# Side-chain chemistry at the interface of a minibinder and a JmjC domain-containing protein

A surface built from strands and loops poses a mixed chemical problem. Its hydrocarbon and sulfur-containing side chains offer packing, while its charged groups and exposed backbone need polar partners to replace any water that a binder displaces. The target here, a JmjC domain-containing protein, presented such a surface to a 67-residue helical minibinder. Every structure and every effect on binding below was computed with a predictive model rather than measured.

Target sequence: MKQIEMQTDGFYRIIPMKEFRRTPGVEFHIMTKDTIPRIDGVDRVIHETDALSPGSIGDIARPWYMHRHQDDNLLVLSGKRTVDIYHRPTKQMLSFEATRDEIKMNGETVYSEPAILVWPRGVFHRIKSGKEGSASLNLATRYEGFDIKTNFSIYDLNIETGEYREIRRGDLDQR

Starting binder: SKEAQEKATKLDIMFAKKINKAAKKHPDITQAQARALQKIFMAEGSKLSPKDDPEALLDALIKELVQ

Folding the sequences together gives this model.
């Protein structure tokens, strides 16, 4: 492996995957055993053209998710996802673009190989997919206190002040 | 502050680009060494005045690491 994992404690990690096999027409990367300490859930997430996640609520065009008891480990398999993340203690926002082969950070390519984009519990995030949509796996790490009814609650967040409020409880969109 | 956050972000991006380039040339660089170097670079880079060159600081730190 020729790339180094990047991180800012409490905010994000970028974990390059290990190239395992490359033969004509086949590209095969792996996540080694200790890359993510524990996987408690695997979500298959498909976005159509220009999809927003979460979508608008009332007059709030771009609300946010925040998981109190879940880390997200995002692996994009096709298309492009723009992921905005926000660290409330420092009021810092970053914008990542993730594809199957590239991670950009604030418009700058920082990885040109497959990588997992990670944000821990407490980090606010919102996602937009590009014109071709996108497909991903989310590999969830869950902690004591995890509650599926609120894990996907949606928030209005003032990025200048760090003030936030729940505007839609997660279970209202669940089946 | 917003200015300090923007400076920190630029330093993070610079570090990611240069450490990955260095790791390709020097595959013996460990994750622990890279993490330690990042902490040093962020601490020292945050203290630089606008006239200083953070890229030169990082180049020097990487050069010392790979010697």
């Amino acid at each position: 492996m020729k790339q180094i994992e990047m991180q800012t404690d409490g905010f994000y990690r970028i974990i390059p995957m290990k190239e395992f096999r490359r033969t004509p027409g086949v590209e095969f990367h792996i996540m080694t055993k200790d890359t993510i300490p524990r996987i408690d859930g695997v979500d298959r997430v498909i976005h159509e053209t220009d999809a927003l996640s979460p979508g608008s609520i009332g007059d709030i065009a771009r609300p946010w998710y925040m998981h109190r008891h879940q880390d997200d480990n995002l692996l994009v398999l096709s298309g492009k996802r723009t992921v905005d993340i926000y660290h409330r203690p420092t009021k810092q926002m970053l914008s990542f673009e993730a594809t199957r082969d590239e991670i950009k950070m604030n418009g700058e390519t920082v990885y040109s190989e497959p990588a997992i984009l990670v944000w821990p519990r407490g980090v606010f995030h919102r996602i937009k997919s590009g014109k071709e949509g996108s497909a991903s796996l989310n590999l969830a790490t869950r902690y004591e206190g995890f509650d599926i009814k609120t894990n996907f609650s949606i928030y209005d967040l003032n990025i200048e002040t760090g003030e936030y409020r729940e505007i839609r409880r997660g279970d209202l969109d669940q089946r | 502050s917003k200015e300090a956050q923007e400076k920190a972000t630029k330093l993070d991006i610079m570090f990611a680009k240069k450490i990955n380039k260095a790791a390709k040339k020097h595959p013996d660089i460990t994750q622990a060494q890279a993490r330690a170097l990042q902490k040093i670079f962020m601490a020292e880079g945050s203290k630089l005045s606008p006239k200083d060159d953070p890229e030169a600081l990082l180049d020097a730190l990487i050069k010392e690491l790979v010697q």

The binder's first helix lay against target residues including Ile4, Met6, Leu94, Met105, Glu108 and Val110. Its second helix met the target between Ile4 and Asp9. Each step altered the running best, initially the starting binder, and was compared with it. All changes were made in the binder.

## Step 1: p.Pro27Thr + p.Ile29Phe + p.Arg35Lys

Predicted binding was weaker with p.Pro27Thr + p.Ile29Phe + p.Arg35Lys. In the binder's loop, Thr27 remained as peripheral as the proline, while Phe29 gained packing against target Ile4. On the second helix, Lys35 kept the salt bridge to target Asp9 but lost arginine's packing and backbone hydrogen bond at target Gln7. The decline could not be assigned to any single change, and all were discarded.

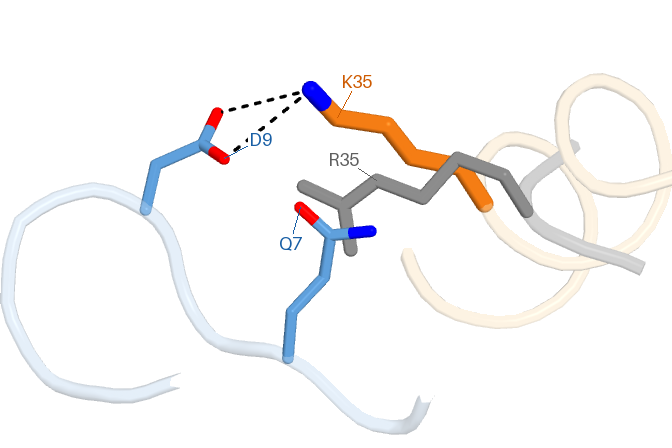
Close-up of p.Arg35Lys near target Gln7 and Asp9, with the old side chain gray, the new one orange and target residues blue. Only one of the repeated predictions is pictured each time, with dashes for its possible hydrogen bonds; some don't hold up in repeat predictions, and the text doesn't count them.

## Step 2: p.Gln31Met

With p.Gln31Met, computed binding went down sharply. The binder's Gln31, on the second helix, had hydrogen-bonded to the backbone of target Glu5. Methionine packed against target Ile4 and Glu5 but did not make that bond, suggesting that nonpolar contact was a poor substitute here. Glutamine stayed.

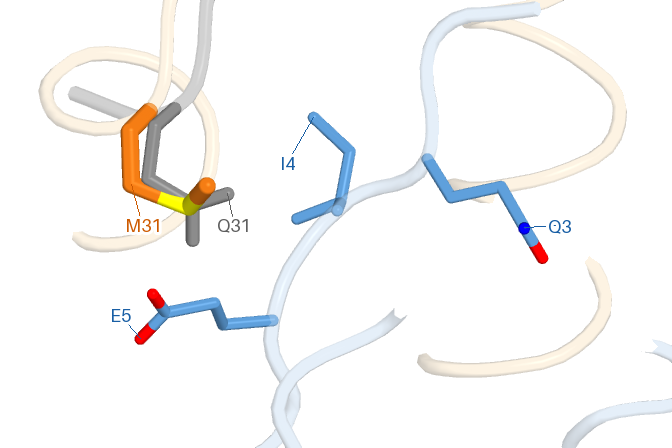
Position 31 in p.Gln31Met, with target Gln3, Ile4 and Glu5.

## Step 3: p.Ala16Lys

The calculation strongly disfavored p.Ala16Lys. On the first helix, Ala16 had fitted against target Met6 and Val110. Lysine reached further, touching target Met105 and hydrogen-bonding to target Tyr12, but binder Thr9 lost its packing on target Leu94. A long, charged side chain probably suited this largely nonpolar space poorly, and it was dropped.

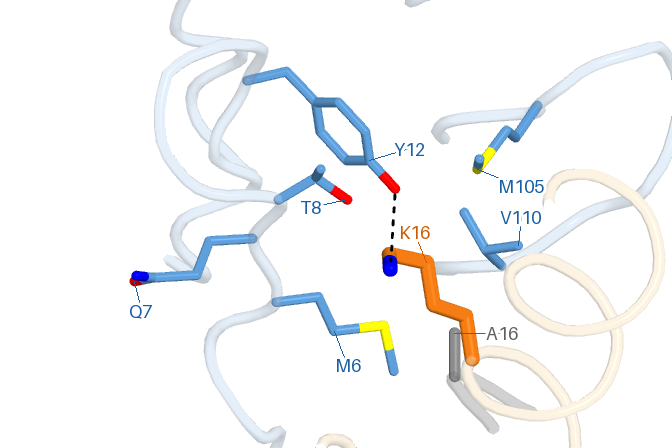
The p.Ala16Lys change among target Met6, Tyr12, Met105 and Val110.

## Step 4: p.Asp12Asn

Predicted binding was about the same after p.Asp12Asn. The first-helix aspartate had hydrogen-bonded to target Thr8, whereas asparagine only grazed that residue and its neighbors. Neither the bond nor the negative charge appeared essential, although Asp12 remained in the running best.

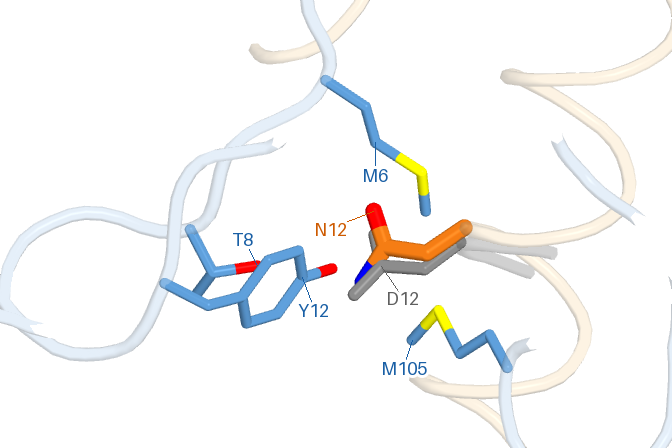
The p.Asp12Asn change beside target Met6, Thr8, Tyr12 and Met105.

## Step 5: p.Gln31Glu

The change p.Gln31Glu left computed binding essentially level and was not adopted. Glutamate preserved the hydrogen bond to the backbone of target Glu5 and also packed on target Ile4, despite bringing like charges together near Glu5. Set beside methionine, this suggested that the backbone bond mattered more than the charge.

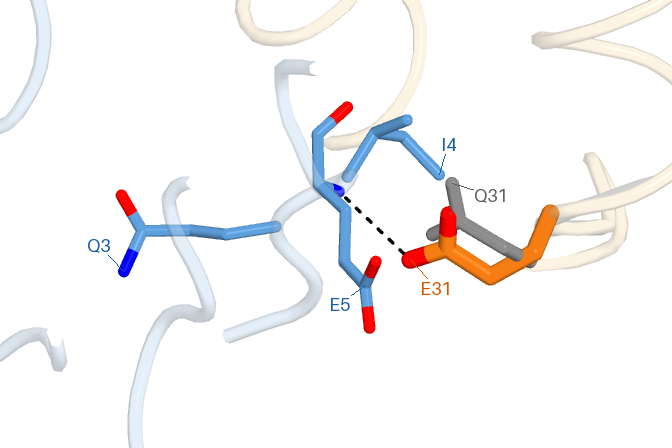
Target Gln3, Ile4 and Glu5 around p.Gln31Glu.

## Step 6: p.Thr9Ile

By the model, p.Thr9Ile made the design more likely to bind. Threonine, on the first helix, had hydrogen-bonded to target Gln92 and packed on target Leu94. Isoleucine packed against both, and binder Gln5 gained a backbone hydrogen bond with Gln92. Replacing a hydroxyl with hydrocarbon while keeping the branched shape plausibly gave the leucine a better partner. This design became the running best.

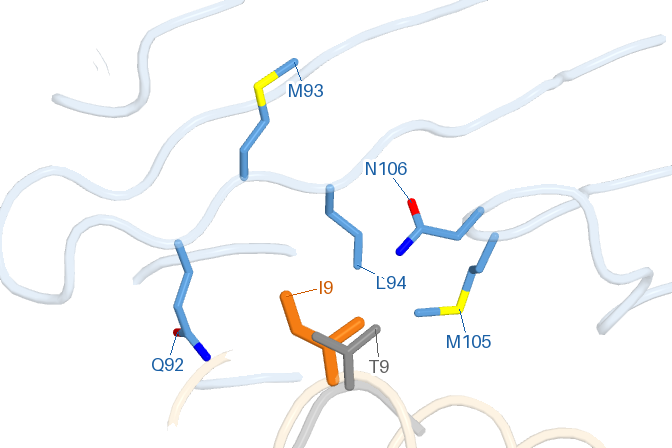
The p.Thr9Ile change facing target Gln92, Met93 and Leu94.

## Step 7: p.Ile13Gln + p.Phe15Leu + p.Thr30Asp

The combination p.Ile13Gln + p.Phe15Leu + p.Thr30Asp was far less likely to bind, by the model, and was rejected. Previously, binder Ile13 had packed against target Met105 and Glu108, Phe15 had rested on target Met6, and Thr30 in the loop had only brushed target Lys2. The variant could not be placed reliably on the target. Loss of nonpolar packing was a possible cause, but the changes were not separated.

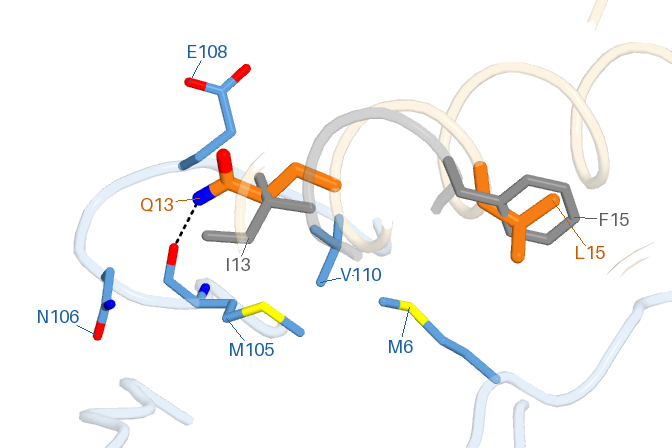
Close-up of p.Ile13Gln + p.Phe15Leu, with target Met6, Met105, Glu108 and Val110.

## Step 8: p.Ile19Lys

Computed binding went down steeply with p.Ile19Lys. The first-helix isoleucine had packed against target Ile4, and with lysine the model found no dependable binding arrangement. Burying a charge against hydrocarbon is costly, which might explain the result, though there were no new contacts to inspect. Isoleucine was retained.

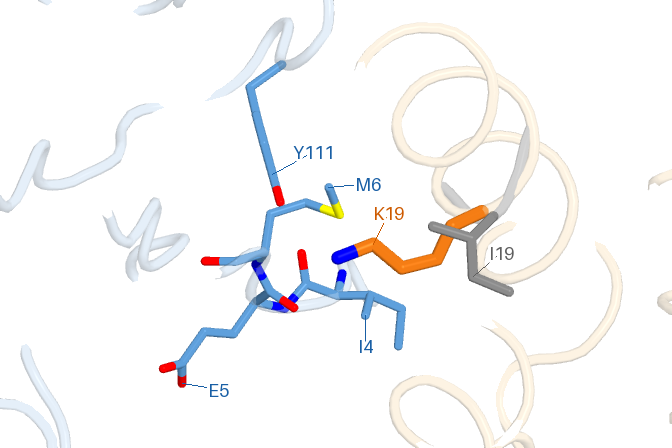
The p.Ile19Lys variant overlaid on the earlier design's pose, near target Ile4, Glu5, Met6 and Tyr111.

## Step 9: p.Asn20Phe

The calculation favored p.Asn20Phe. Asparagine, on the first helix, had hydrogen-bonded to the backbone at target Ile4 and Val110 and packed on target Gln3 and Tyr111. Phenylalanine gave up those bonds and settled against target Glu5, Met6, Ile14, Pro16 and Tyr111. Filling this mostly hydrophobic pocket apparently outweighed both the lost bonds and the loosened contact between binder Ile19 and target Ile4. Phe20 joined Ile9 in the running best.

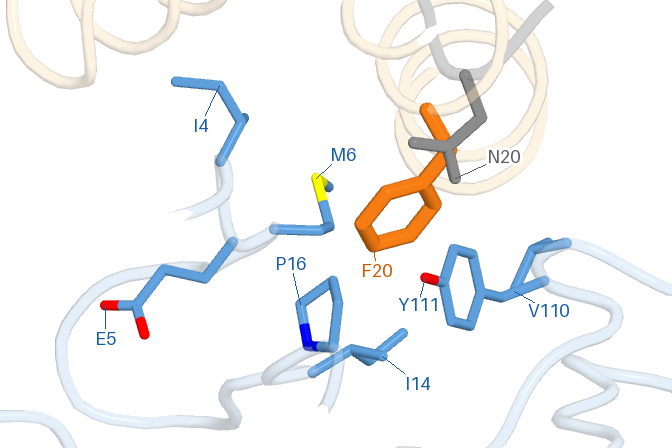
The p.Asn20Phe change with target Met6, Ile14, Pro16 and Tyr111.

## Step 10: p.Gln38Phe

Predicted binding became much weaker with p.Gln38Phe. On the second helix, Gln38 had packed on target Met6 and hydrogen-bonded to the backbone of target Gln7. The ring kept only the packing, and binder Arg35 lost its hold on target Gln7 and Asp9. The site probably needed a polar partner for the target backbone, so an aromatic ring that suited one position did not transfer to another. Gln38 was kept.

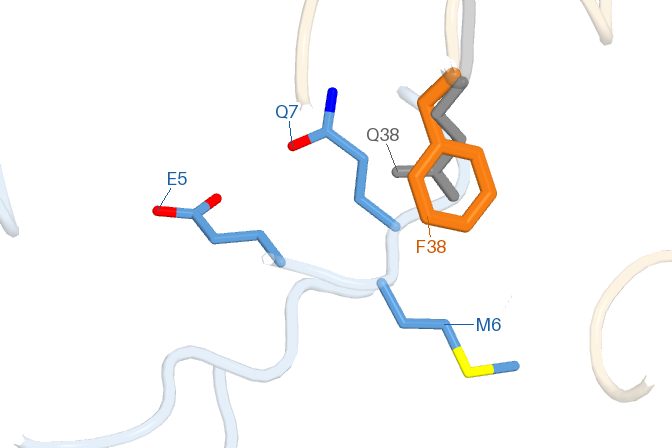
The p.Gln38Phe change near target Glu5, Met6 and Gln7, with the old binder overlaid on the new pose.

## Step 11: p.Phe20Tyr

The variant p.Phe20Tyr was less likely to bind, by the model, and was set aside. Tyrosine left phenylalanine's contacts with target Met6, Ile14 and Pro16. It lay instead against target Val110, Tyr111 and Glu113 and hydrogen-bonded to the backbone of target Ser112. The added hydroxyl seemed to steer the ring out of the pocket, and the new bond did not compensate.

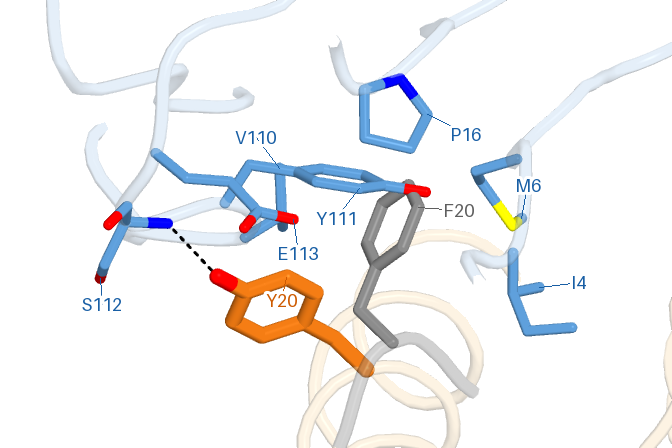
Position 20 in p.Phe20Tyr, with target Met6, Pro16, Val110, Tyr111, Ser112 and Glu113.

## Step 12: p.Phe20Glu

A large drop in computed binding followed p.Phe20Glu. Glutamate still touched target Met6 and Tyr111 but lost the ring's packing on target Glu5, Ile14 and Pro16. It probably underfilled the pocket while introducing a charge without a partner. Phenylalanine stayed, having outperformed the amide, the phenol and the acid.

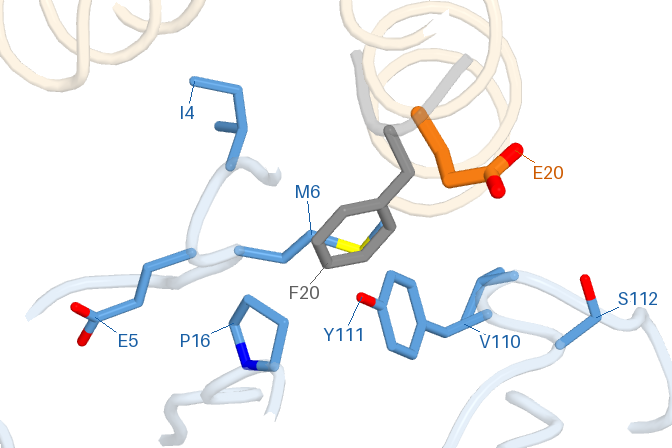
Target Glu5, Met6, Pro16 and Tyr111 around p.Phe20Glu.

## Step 13: p.Arg35Asn

The calculation was largely indifferent to p.Arg35Asn. Arginine had packed on target Gln7, hydrogen-bonded to its backbone and formed a salt bridge with target Asp9. The shorter asparagine offered only hydrogen bonding to Gln7, so the salt bridge looked dispensable. The running best was unchanged.

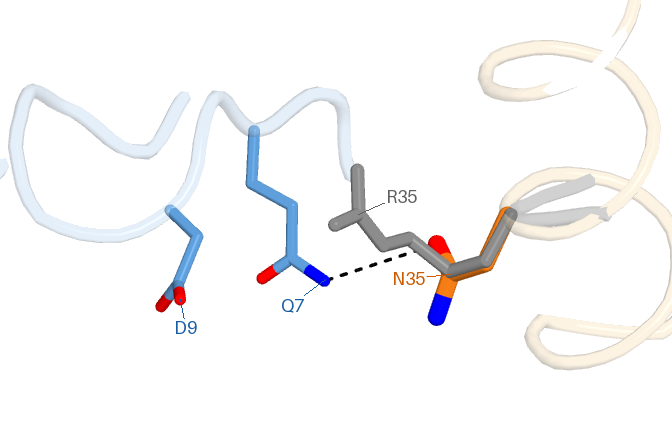
The p.Arg35Asn change opposite target Gln7 and Asp9.

## Step 14: p.Lys17Asn

With p.Lys17Asn, the design was much less likely to bind, by the model. On the first helix, lysine had paired its charge with target Glu108 and packed against target Val110. Asparagine scarcely reached either, and binder Phe20 lost part of its pocket contact. Lysine's length and charge may both have mattered, since this change removed them together. Lys17 was retained.

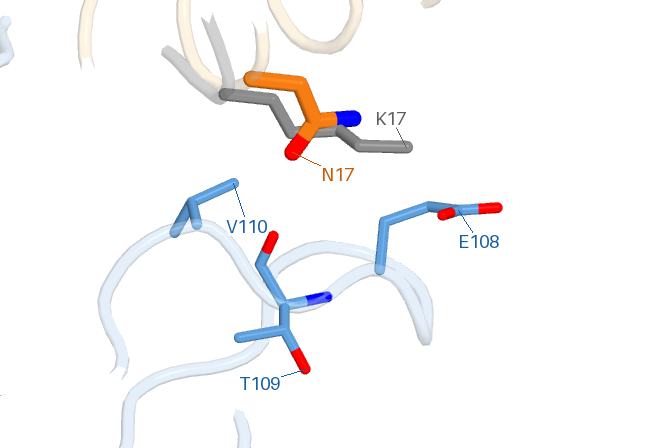
The p.Lys17Asn change beside target Glu108, Thr109 and Val110.

## Step 15: p.Arg35Ala

Computed binding hardly moved with p.Arg35Ala, although alanine kept none of arginine's contacts with target Gln7 and Asp9 and made no lasting ones of its own. Together with the asparagine result, this suggested that Arg35 contributed little, and that the loss of its contacts was unlikely to explain steps 1 and 10. With nothing gained, arginine stayed.

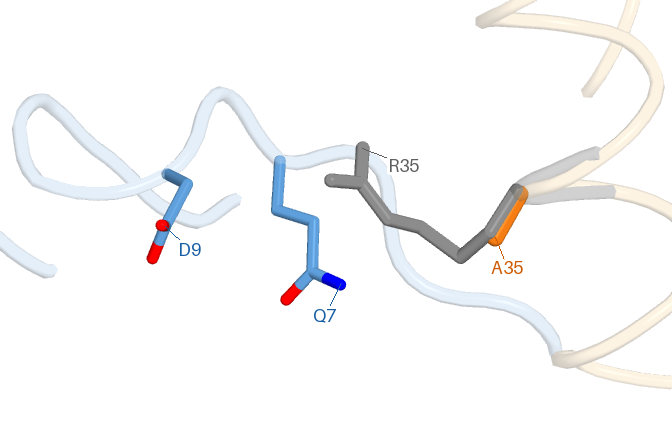
Position 35 in p.Arg35Ala, with target Gln7 and Asp9.

## Step 16: p.Phe15Val + p.Ala16Thr + p.Ile19Met

Predicted binding was stronger with p.Phe15Val + p.Ala16Thr + p.Ile19Met, all on the first helix. Val15 largely gave up phenylalanine's contact with target Met6. Thr16 kept alanine's packing on target Met6 and Val110 and added target Met105. Met19 packed on target Ile4 and Met6, where isoleucine had by then only skimmed Ile4. The group may have fitted around Met6 more snugly without the charge that lysine had brought to positions 16 and 19. No change could be credited alone, and all entered the running best.

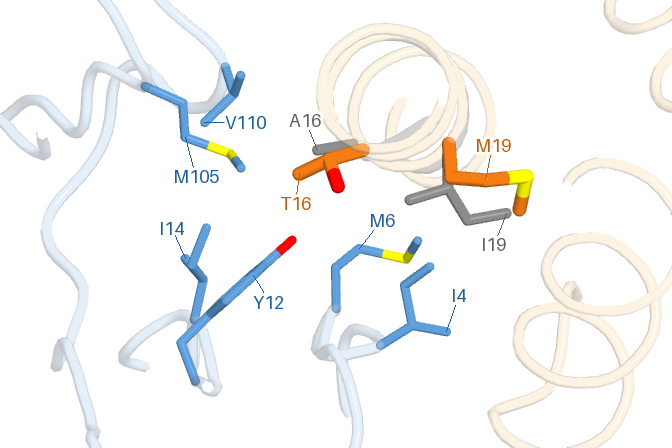
Close-up of p.Ala16Thr + p.Ile19Met with target Ile4, Met6, Met105 and Val110.

## Step 17: p.Gln31Phe

The change p.Gln31Phe was disfavored by the calculation and discarded. Phenylalanine still packed on target Glu5 but lost glutamine's hydrogen bond to its backbone, along with the contact to target Ile4. The pattern again pointed to that bond: glutamine and glutamate made it, while methionine and phenylalanine did not.

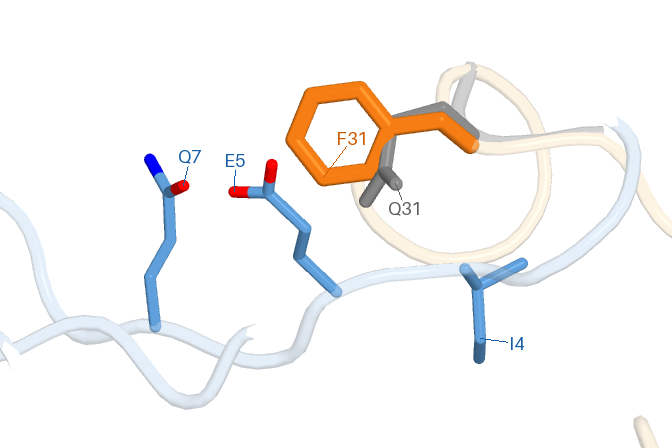
The p.Gln31Phe change near target Ile4, Glu5 and Gln7.

## Step 18: p.Lys2His

After p.Lys2His, predicted binding was practically unchanged. Lys2, at the start of the first helix, had formed a salt bridge with target Glu160, whereas histidine made no persistent contact. This peripheral ion pair probably competed with water and added little. The change was not carried forward.

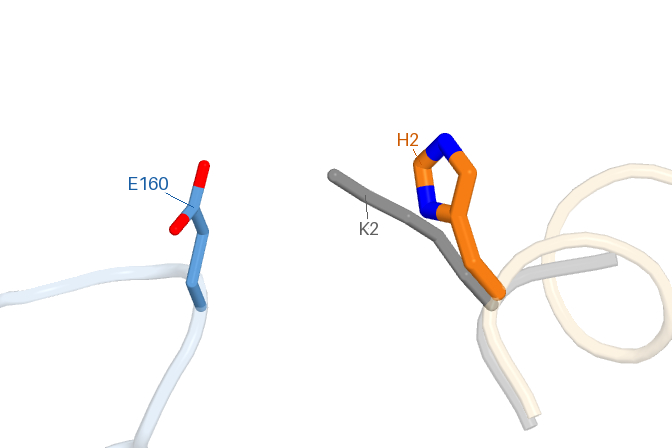
The p.Lys2His change and target Glu160.

## The resulting design

The best design overall came from step 16 and carried p.Thr9Ile + p.Phe15Val + p.Ala16Thr + p.Ile19Met + p.Asn20Phe. Its predicted binding was far stronger than that of the starting binder, and its interface was modelled with confidence.

Final binder: SKEAQEKAIKLDIMVTKKMFKAAKKHPDITQAQARALQKIFMAEGSKLSPKDDPEALLDALIKELVQ

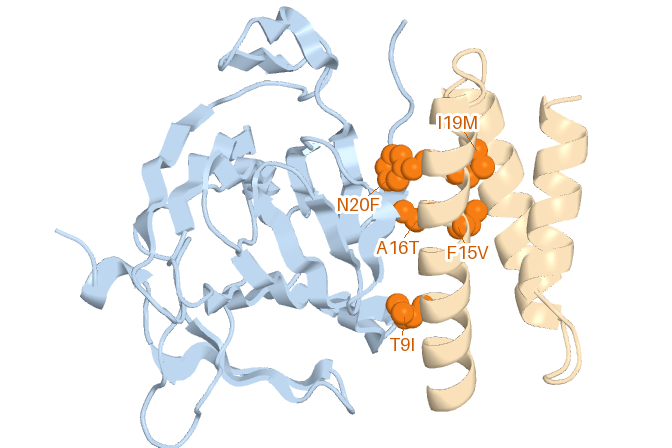
The whole final complex, with the target pale blue, the binder pale orange and side chains that differ from the start as orange spheres.

## What the predictions favored for this target

On the binder's first helix, the predictions favored nonpolar packing: isoleucine at position 9 against target Leu94, and phenylalanine at position 20 against target Met6, Ile14, Pro16 and Tyr111. A compact, uncharged residue at 16 and a hydrophobic one at 19 suited the surface around target Met6, although Thr16 and Met19 were tested only together with Val15. Binder Ile13 packed against target Leu94 and Met105 in the final design but was never varied alone.

The favored polar residues had specific partners. Binder Lys17 combined charge pairing at target Glu108 with packing on target Val110, while Gln31 and Gln38 hydrogen-bonded to the backbone of target Glu5 and Gln7. Glutamate served about equally well at 31. Binder positions 2, 12 and 35 tolerated the single changes tried, so a modelled salt bridge or hydrogen bond did not by itself establish importance.

The calculation argued against lysine at binder positions 16 and 19, tyrosine or glutamate at 20, a short neutral side chain at 17, and nonpolar replacements that removed the backbone hydrogen bonds at 31 and 38.